Substitutions in a minibinder against VapC ribonuclease R02377

The target is VapC ribonuclease R02377 from Rhizobium meliloti.

Target sequence: MSFVDGSVIVAILNEEPGFEELEKRLSDADGKLCVSPLVRFEAVAALTRLRIIATKGKADRSDLIGEARELVDSFIQALSASEVTIDSHTGVRALDAMARYGKVAGHPAALNLGDCFAYAAAKESGLTLIYKGNDFSQTDLG

Starting binder: MTLVEILRAHKVYYQELYRRLQKMGNSKRIVKKLRATKSRLRALDELIKIVGKREEKERRRNQ

The predicted pose of the binder on its target:
């Protein structure tokens, strides 16, 4: 099974440079794909921000949030992705990730909040992590 | 029906919806629906590629 970071979903939906390689990784991944509630939240938030810019601030923001939410939900559903739970155990592993690879720890991997939870979810269940660019390349999941 | 066949049927549906909306003027409501429908169609194109390849790989494993 593979855990999909929210940056992958946004890159594909927004056709960011290099998105075709991310599509290939989703196509080639063995077994079920997984996300978390935080992945869904971050993907919706990021896509909304990009669309506020694309519509030059003229589109109603509540409409853009709703549109992004529907689009992200439909994408996750079409992949038949499972949703993993974020609980206190995940929180502890995310704190361990922060201490080891976090931006606040000064590590070159510079994991932010979302990265630490993606790392924790993947480690907790022994999943491969699918991510954009070099976000996790300097971790043991890279 | 496979999942990719369902996605292709959705694409046909939203293509027709897009054509109908284009004939309905330029109110804020119609502009919003056109934007949402166009985004949906683009996402479906990418999903059909991904899901199609995943289903082909699954068929090969089950033979």
């Amino acid at each position: 099974m593979s855990f999909v970071d929210g940056s992958v979903i946004v890159a594909i939906l927004n056709e960011e440079p290099g998105f075709e390689e991310l599509e290939k990784r989703l196509s080639d991944a063995d077994g079920k794909l997984c996300v978390s509630p935080l992945v869904r939240f971050e993907a919706v938030a990021a896509l909304t921000r990009l669309r506020i810019i694309a519509t030059k601030g003229k589109a109603d923001r509540s409409d853009l949030i709703g549109e992004a939410r529907e689009l992200v939900d439909s994408f996750i559903q079409a992949l038949s992705a499972s949703e993993v739970t974020i609980d206190s155990h995940t929180g502890v592993r995310a704190l361990d990730a922060m201490a080891r690879y976090g931006k606040v720890a000064g590590h070159p991997a510079a994991l932010n909040l979302g990265d630490c939870f993606a790392y924790a979810a993947a480690k907790e269940s022994g999943l491969t992590l699918i991510y954009k660019g070099n976000d996790f390349s300097q971790t043991d999941l890279g | 029906m496979t999942l990719v066949e369902i996605l292709r049927a959705h694409k046909v549906y939203y293509q027709e919806l897009y054509r109908r909306l284009q004939k309905m003027g330029n109110s804020k409501r119609i502009v919003k629906k056109l934007r949402a429908t166009k985004s949906r169609l683009r996402a479906l194109d990418e999903l059909i590629k991904i899901v199609g390849k995943r289903e082909e790989k699954e068929r090969r494993r089950n033979q």

All structures and outcomes here are computed predictions, plausible but not verified by measurement.

1. K57N leaves the modelled interface about level with the starting design, which remains the parent, meaning the best design so far. K57, on binder helix 2, forms a salt bridge with target D30 and hydrogen bonds to the backbone of target S27, D28 and A29. The shorter, neutral asparagine keeps only the S27 bond. Binder I50 gains packing on target F75, which may offset the loss.

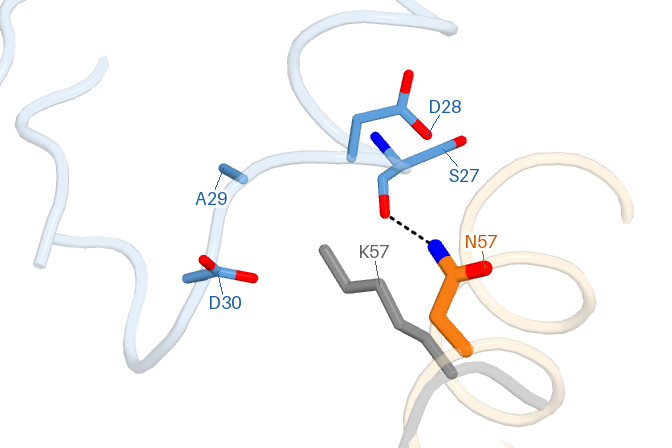
K57N beside target S27, D28, A29 and D30, with the old side chain gray, the new one orange and target residues blue. Each close-up shows one of several predicted models, with close polar atoms joined by dashes; the discussion ignores those that don't recur across predictions.

2. With R20E, the modelled interface deteriorates sharply, and the parent stays. R20, on binder helix 1, has no stable contact with the target, yet after the charge reversal the binder cannot be placed reliably. The contacts do not explain this result.

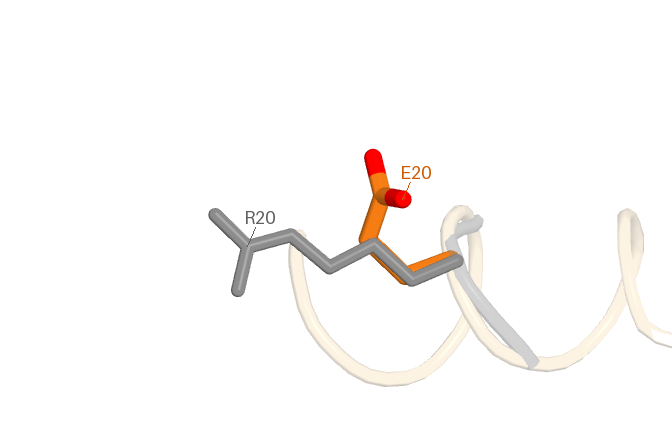
R20E, with the old binder laid onto the new pose and no target residue close enough to draw.

3. K53R makes no appreciable difference and is not kept. Either side chain at this helix 2 position rests against target S27. Arginine adds a salt bridge with target D28 but also approaches the positive target K24, so attraction and repulsion may roughly cancel.

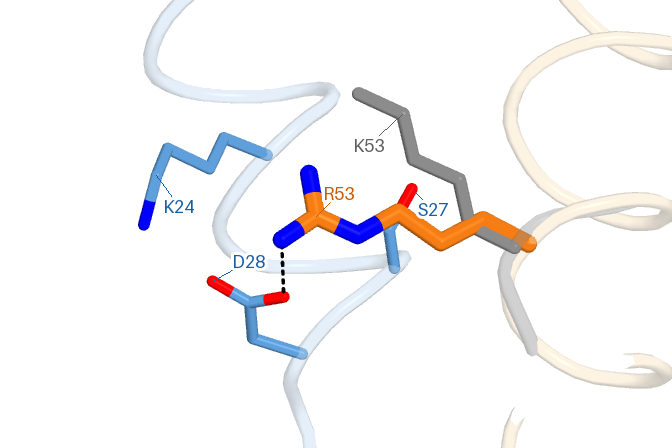
K53R with target K24, S27 and D28.

4. L7I+R40I causes a large deterioration and is discarded. On binder helix 1, I7 packs against target A78, which leucine only grazed. On helix 2, I40 gives up arginine's hydrogen bond to target S74 and hardly reaches target E70 and L71, while binder E46 loses its packing on target F19. A short, branched side chain may fit position 40 poorly, although the two substitutions are not tested separately.

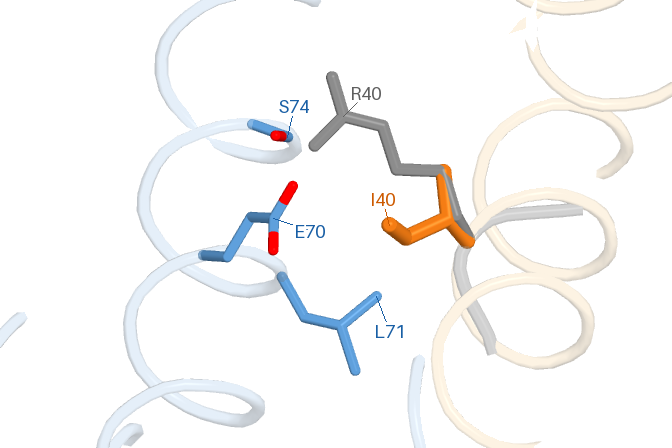
R40I with target E70, L71 and S74.

5. R40M improves the modelled interface, and this variant becomes the parent. The hydrogen bond to target S74 goes here too, but methionine lies against E70, L71 and S74 on the target helix. Its flexible, unbranched side chain plausibly reaches a surface that isoleucine could not, supplying enough packing to outweigh the lost bond in this setting.

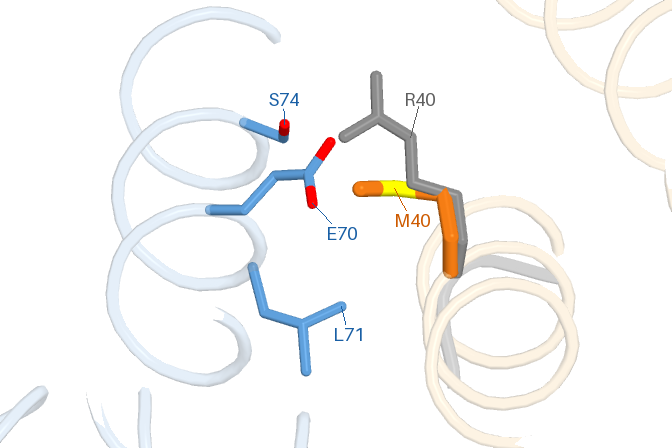
R40M with target E70, L71 and S74.

6. After R29Y+K33E the modelled interface is essentially unchanged, and the parent is retained. Both positions lie early in binder helix 2, and neither engages the target consistently before or after. That probably explains why they tolerate a new aromatic ring and a reversed charge.

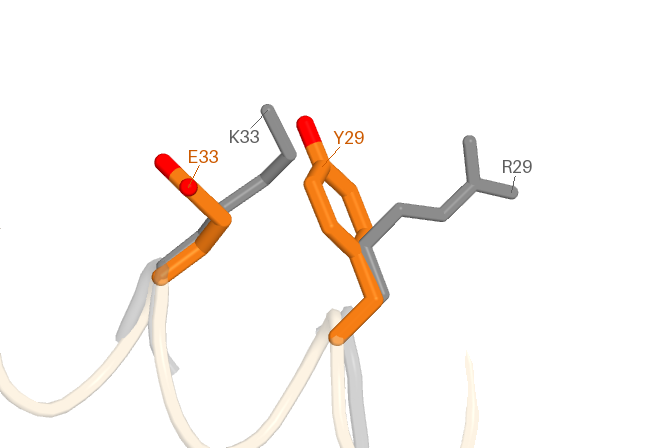
R29Y+K33E, with no target residue near enough to be shown.

7. L47N makes the modelled interface deteriorate severely and is dropped. In the parent, L47 on helix 2 sits against a hydrophobic patch formed by target F75, A78 and L79. With asparagine, no dependable binding pose emerges. The likely reason is that a polar amide is costly to bury against side chains that offer it no hydrogen bonds.

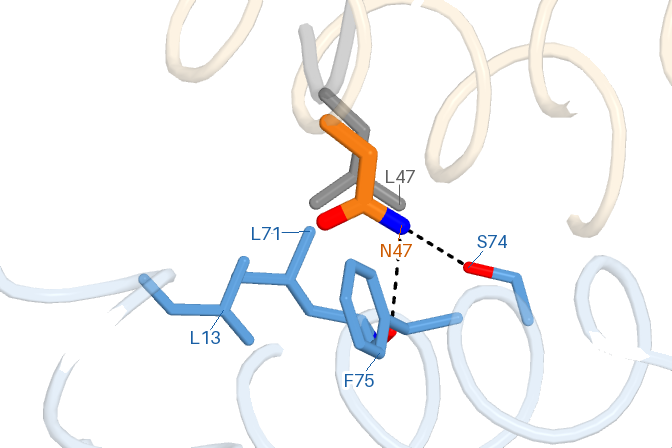
L47N near target L13, L71, S74 and F75, with the old binder superimposed on the new pose.

8. M40R+E46R improves the modelled interface slightly and gives the new parent. Binder E46, on helix 2, held a negative charge close to target E15 and E23. R46 forms salt bridges with both and still packs against target I12 and F19, and binder K49 now pairs with E23 as well. The restored R40 trades methionine's packing for a salt bridge with target E70. Turning repulsion into attraction is a plausible source of the gain, but the two substitutions arrive together. The parent now differs from the start only by E46R.

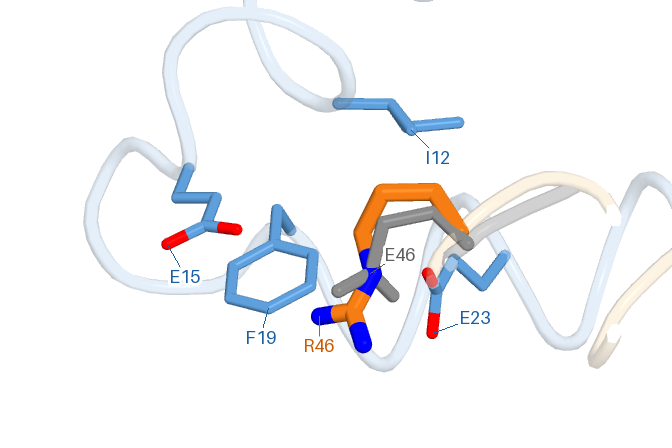
E46R with target I12, E15, F19 and E23.

9. With R46E+K57R, the modelled interface deteriorates, so neither is carried forward. Glutamate again faces the acidic target E15 and E23, and the salt bridges from binder positions 46 and 49 disappear. R57 behaves much like lysine, pairing with target D30 and bonding to the nearby backbone, now at S27 and A29 instead of D28. The charge reversal at 46 is therefore the likelier cause.

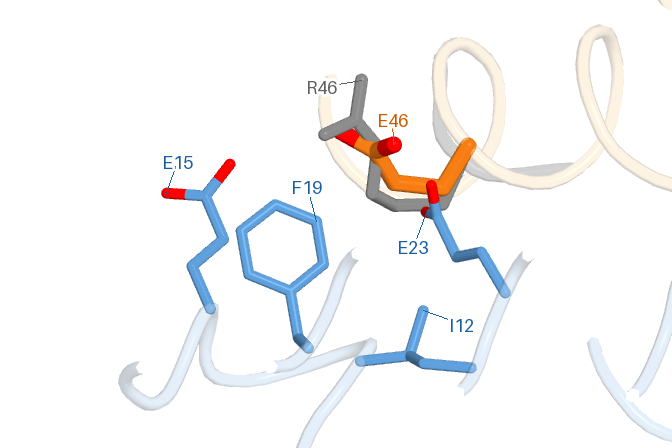
R46E with target I12, E15, F19 and E23.

10. R40M+G52K comes out about even, and the parent stands. M40 exchanges the salt bridge with target E70 for packing on E70 and L71, while position 52 on helix 2 makes no lasting target contact in either form. Binder R46 loses its bridge to target E15, among other shifts. Methionine's earlier benefit does not recur, which could reflect either the changed parent or the accompanying G52K.

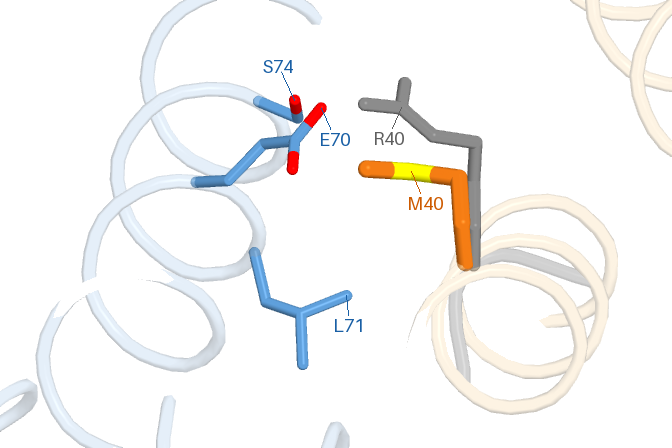
R40M beside target E70, L71 and S74.

11. The modelled interface deteriorates with K32Y+K53Y, and the pair is set aside. Y32, on helix 2, still touches target D63 but has no charge to sustain lysine's salt bridge. Y53 stays against target S27 and adds a hydrogen bond to D28. Elsewhere the binder gains hydrogen bonds to target E67 and loses packing at target L64, L71 and A78. The added bonds apparently fail to compensate, though neither tyrosine can be singled out.

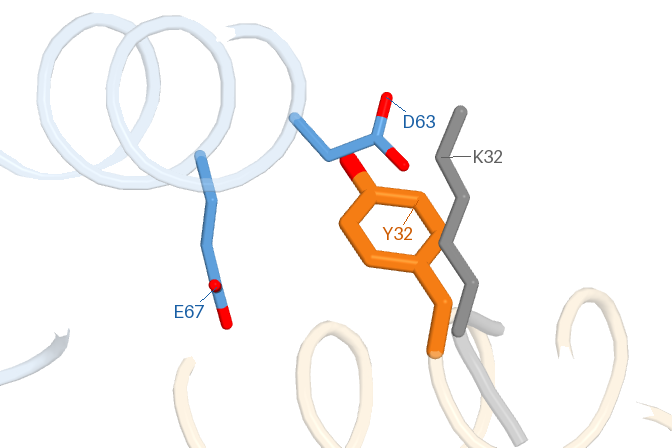
K32Y with target D63 and E67.

12. L3Q+Y14K brings a slight improvement, and both helix 1 substitutions join the parent. Q3 packs against target A78 as leucine did, and position 14 has no persistent target contact as either tyrosine or lysine. Binder R40 even loses its salt bridge with target E70. Polar side chains generally suit exposed positions, but the contacts offer no explanation for this small gain.

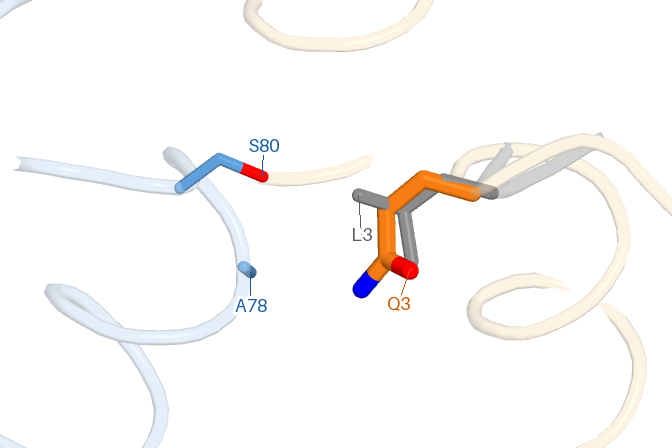
L3Q with target A78 and S80.

13. Y13F+R20E leaves the modelled interface much as it was and is not adopted. Neither helix 1 position holds a contact with the target, and binder K57 gains a hydrogen bond to the backbone of target A29. R20E alone was very damaging in variant 2, so its effect seems to depend on the surrounding sequence or on uncertainty in the prediction.

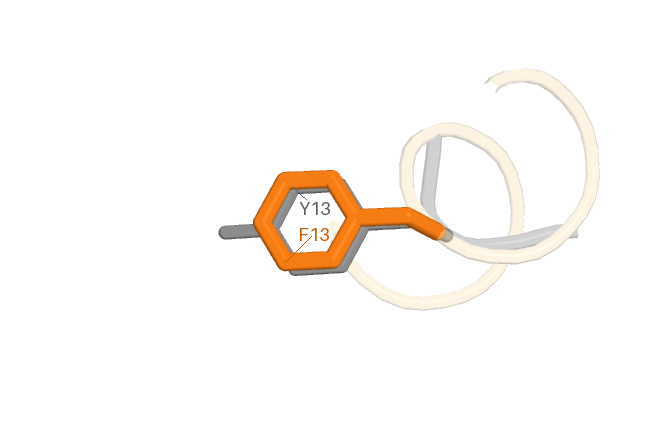
Y13F, with no target residue within drawing distance.

14. Under K32Y+R42H the modelled interface deteriorates, and the parent is kept. Y32 packs against target D63 and E67 but again forfeits the D63 salt bridge. Further along helix 2, R42 paired with target E15, which the shorter, mostly neutral histidine only brushes. Both variants containing K32Y fare worse than their parents, suggesting that positive charge matters at 32, although each carries a second substitution.

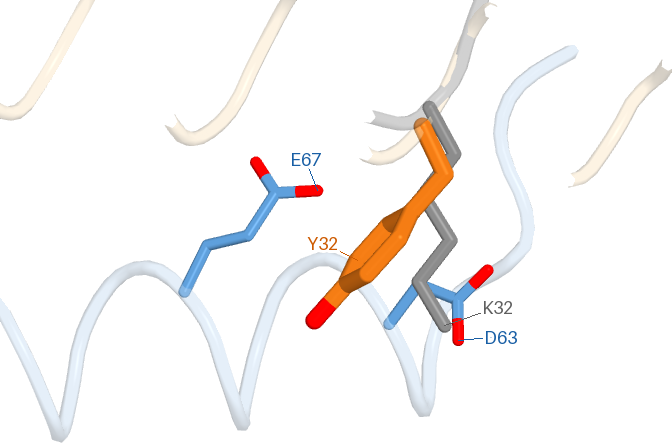
K32Y beside target D63 and E67.

15. V51L+R54N produces a large deterioration and is rejected. In the parent, R54 on helix 2 hydrogen bonds to the backbone of target L26, A29 and G31 and lies against S27 and L33, whereas binder V51 only skims target A78 and L79. The variant has no reliable pose. Asparagine is probably too short to reproduce arginine's network, but the bulkier leucine at 51 may also contribute.

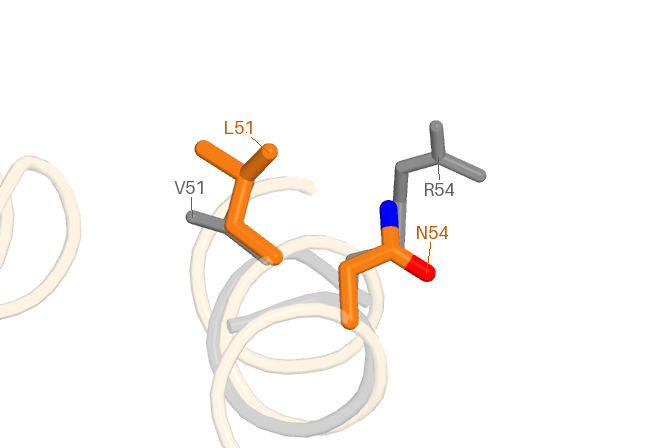
V51L+R54N, with the old binder overlaid on the new pose and no target residue close enough to show.

16. K32R+K57R holds the modelled interface steady and does not replace the parent. Both substitutions conserve positive charge, and the salt bridges survive, from R32 to target D63 and from R57 to target D30. R57 also bonds to the backbone of target S27 and D28. This tolerance supports the inference that R46E caused the setback in variant 9.

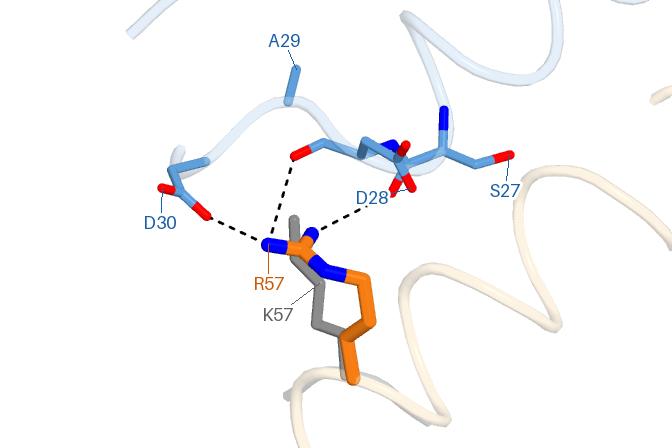
K57R with target S27, D28, A29 and D30.

17. Q22E has little effect on the modelled interface and is not retained. Neither the amide nor the acid at this helix 1 position contacts the target consistently. Elsewhere, binder R40 regains its bridge to target E70, binder K49 packs against target E23, and binder K53 nears the like-charged target K24, with no evident net benefit.

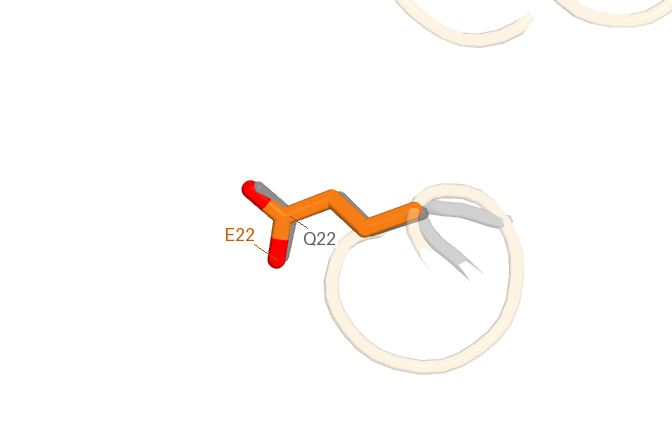
Q22E, with no target residue near enough to draw.

The best design overall is variant 12, which carries L3Q+Y14K+E46R. Its modelled interface is greatly improved over the start and is predicted with confidence.

Final binder: MTQVEILRAHKVYKQELYRRLQKMGNSKRIVKKLRATKSRLRALDRLIKIVGKREEKERRRNQ

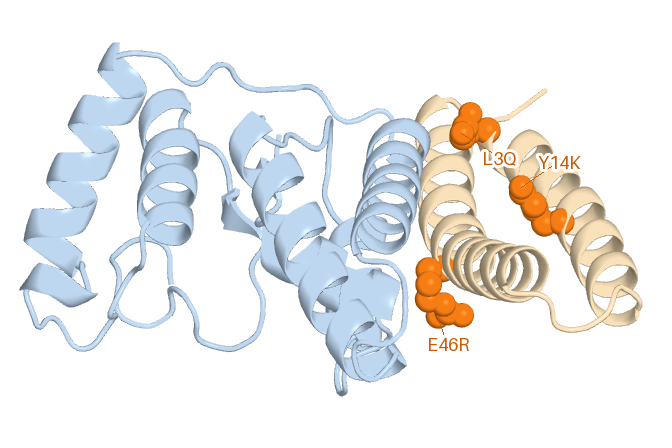
The whole final complex, with the target pale blue, the binder pale orange and side chains that differ from the start as orange spheres.

The predictions favor a binder that meets this target mainly through helix 2, with a hydrophobic centre flanked by positive charges. At the centre, binder L47 covers target F75, A78 and L79, and binder I50 packs against target I12, E23, L26 and F75. Helix 1 adds contacts from Q3 and L7 to target A78. Binder position 54 appears to need the reach and hydrogen bond donors of arginine to engage the target backbone at L26, A29 and G31.

Around that centre, long basic side chains suit the target's acids. Binder R42, R46 and K49 meet the target's E15 and E23 patch, binder K32 and R35 pair with target D63 and E67, and binder K57 and R61 pair with target D30. Lysine and arginine serve about equally at 32, 53 and 57, and 57 also tolerates asparagine. Position 40 accommodates arginine or methionine, both long and flexible.

The predictions argue against a polar amide at binder position 47 and an acid at 46. With less certainty, because the evidence comes from paired substitutions, they also disfavor shortening R54, removing the charge at 32 or 42, and placing isoleucine at 40.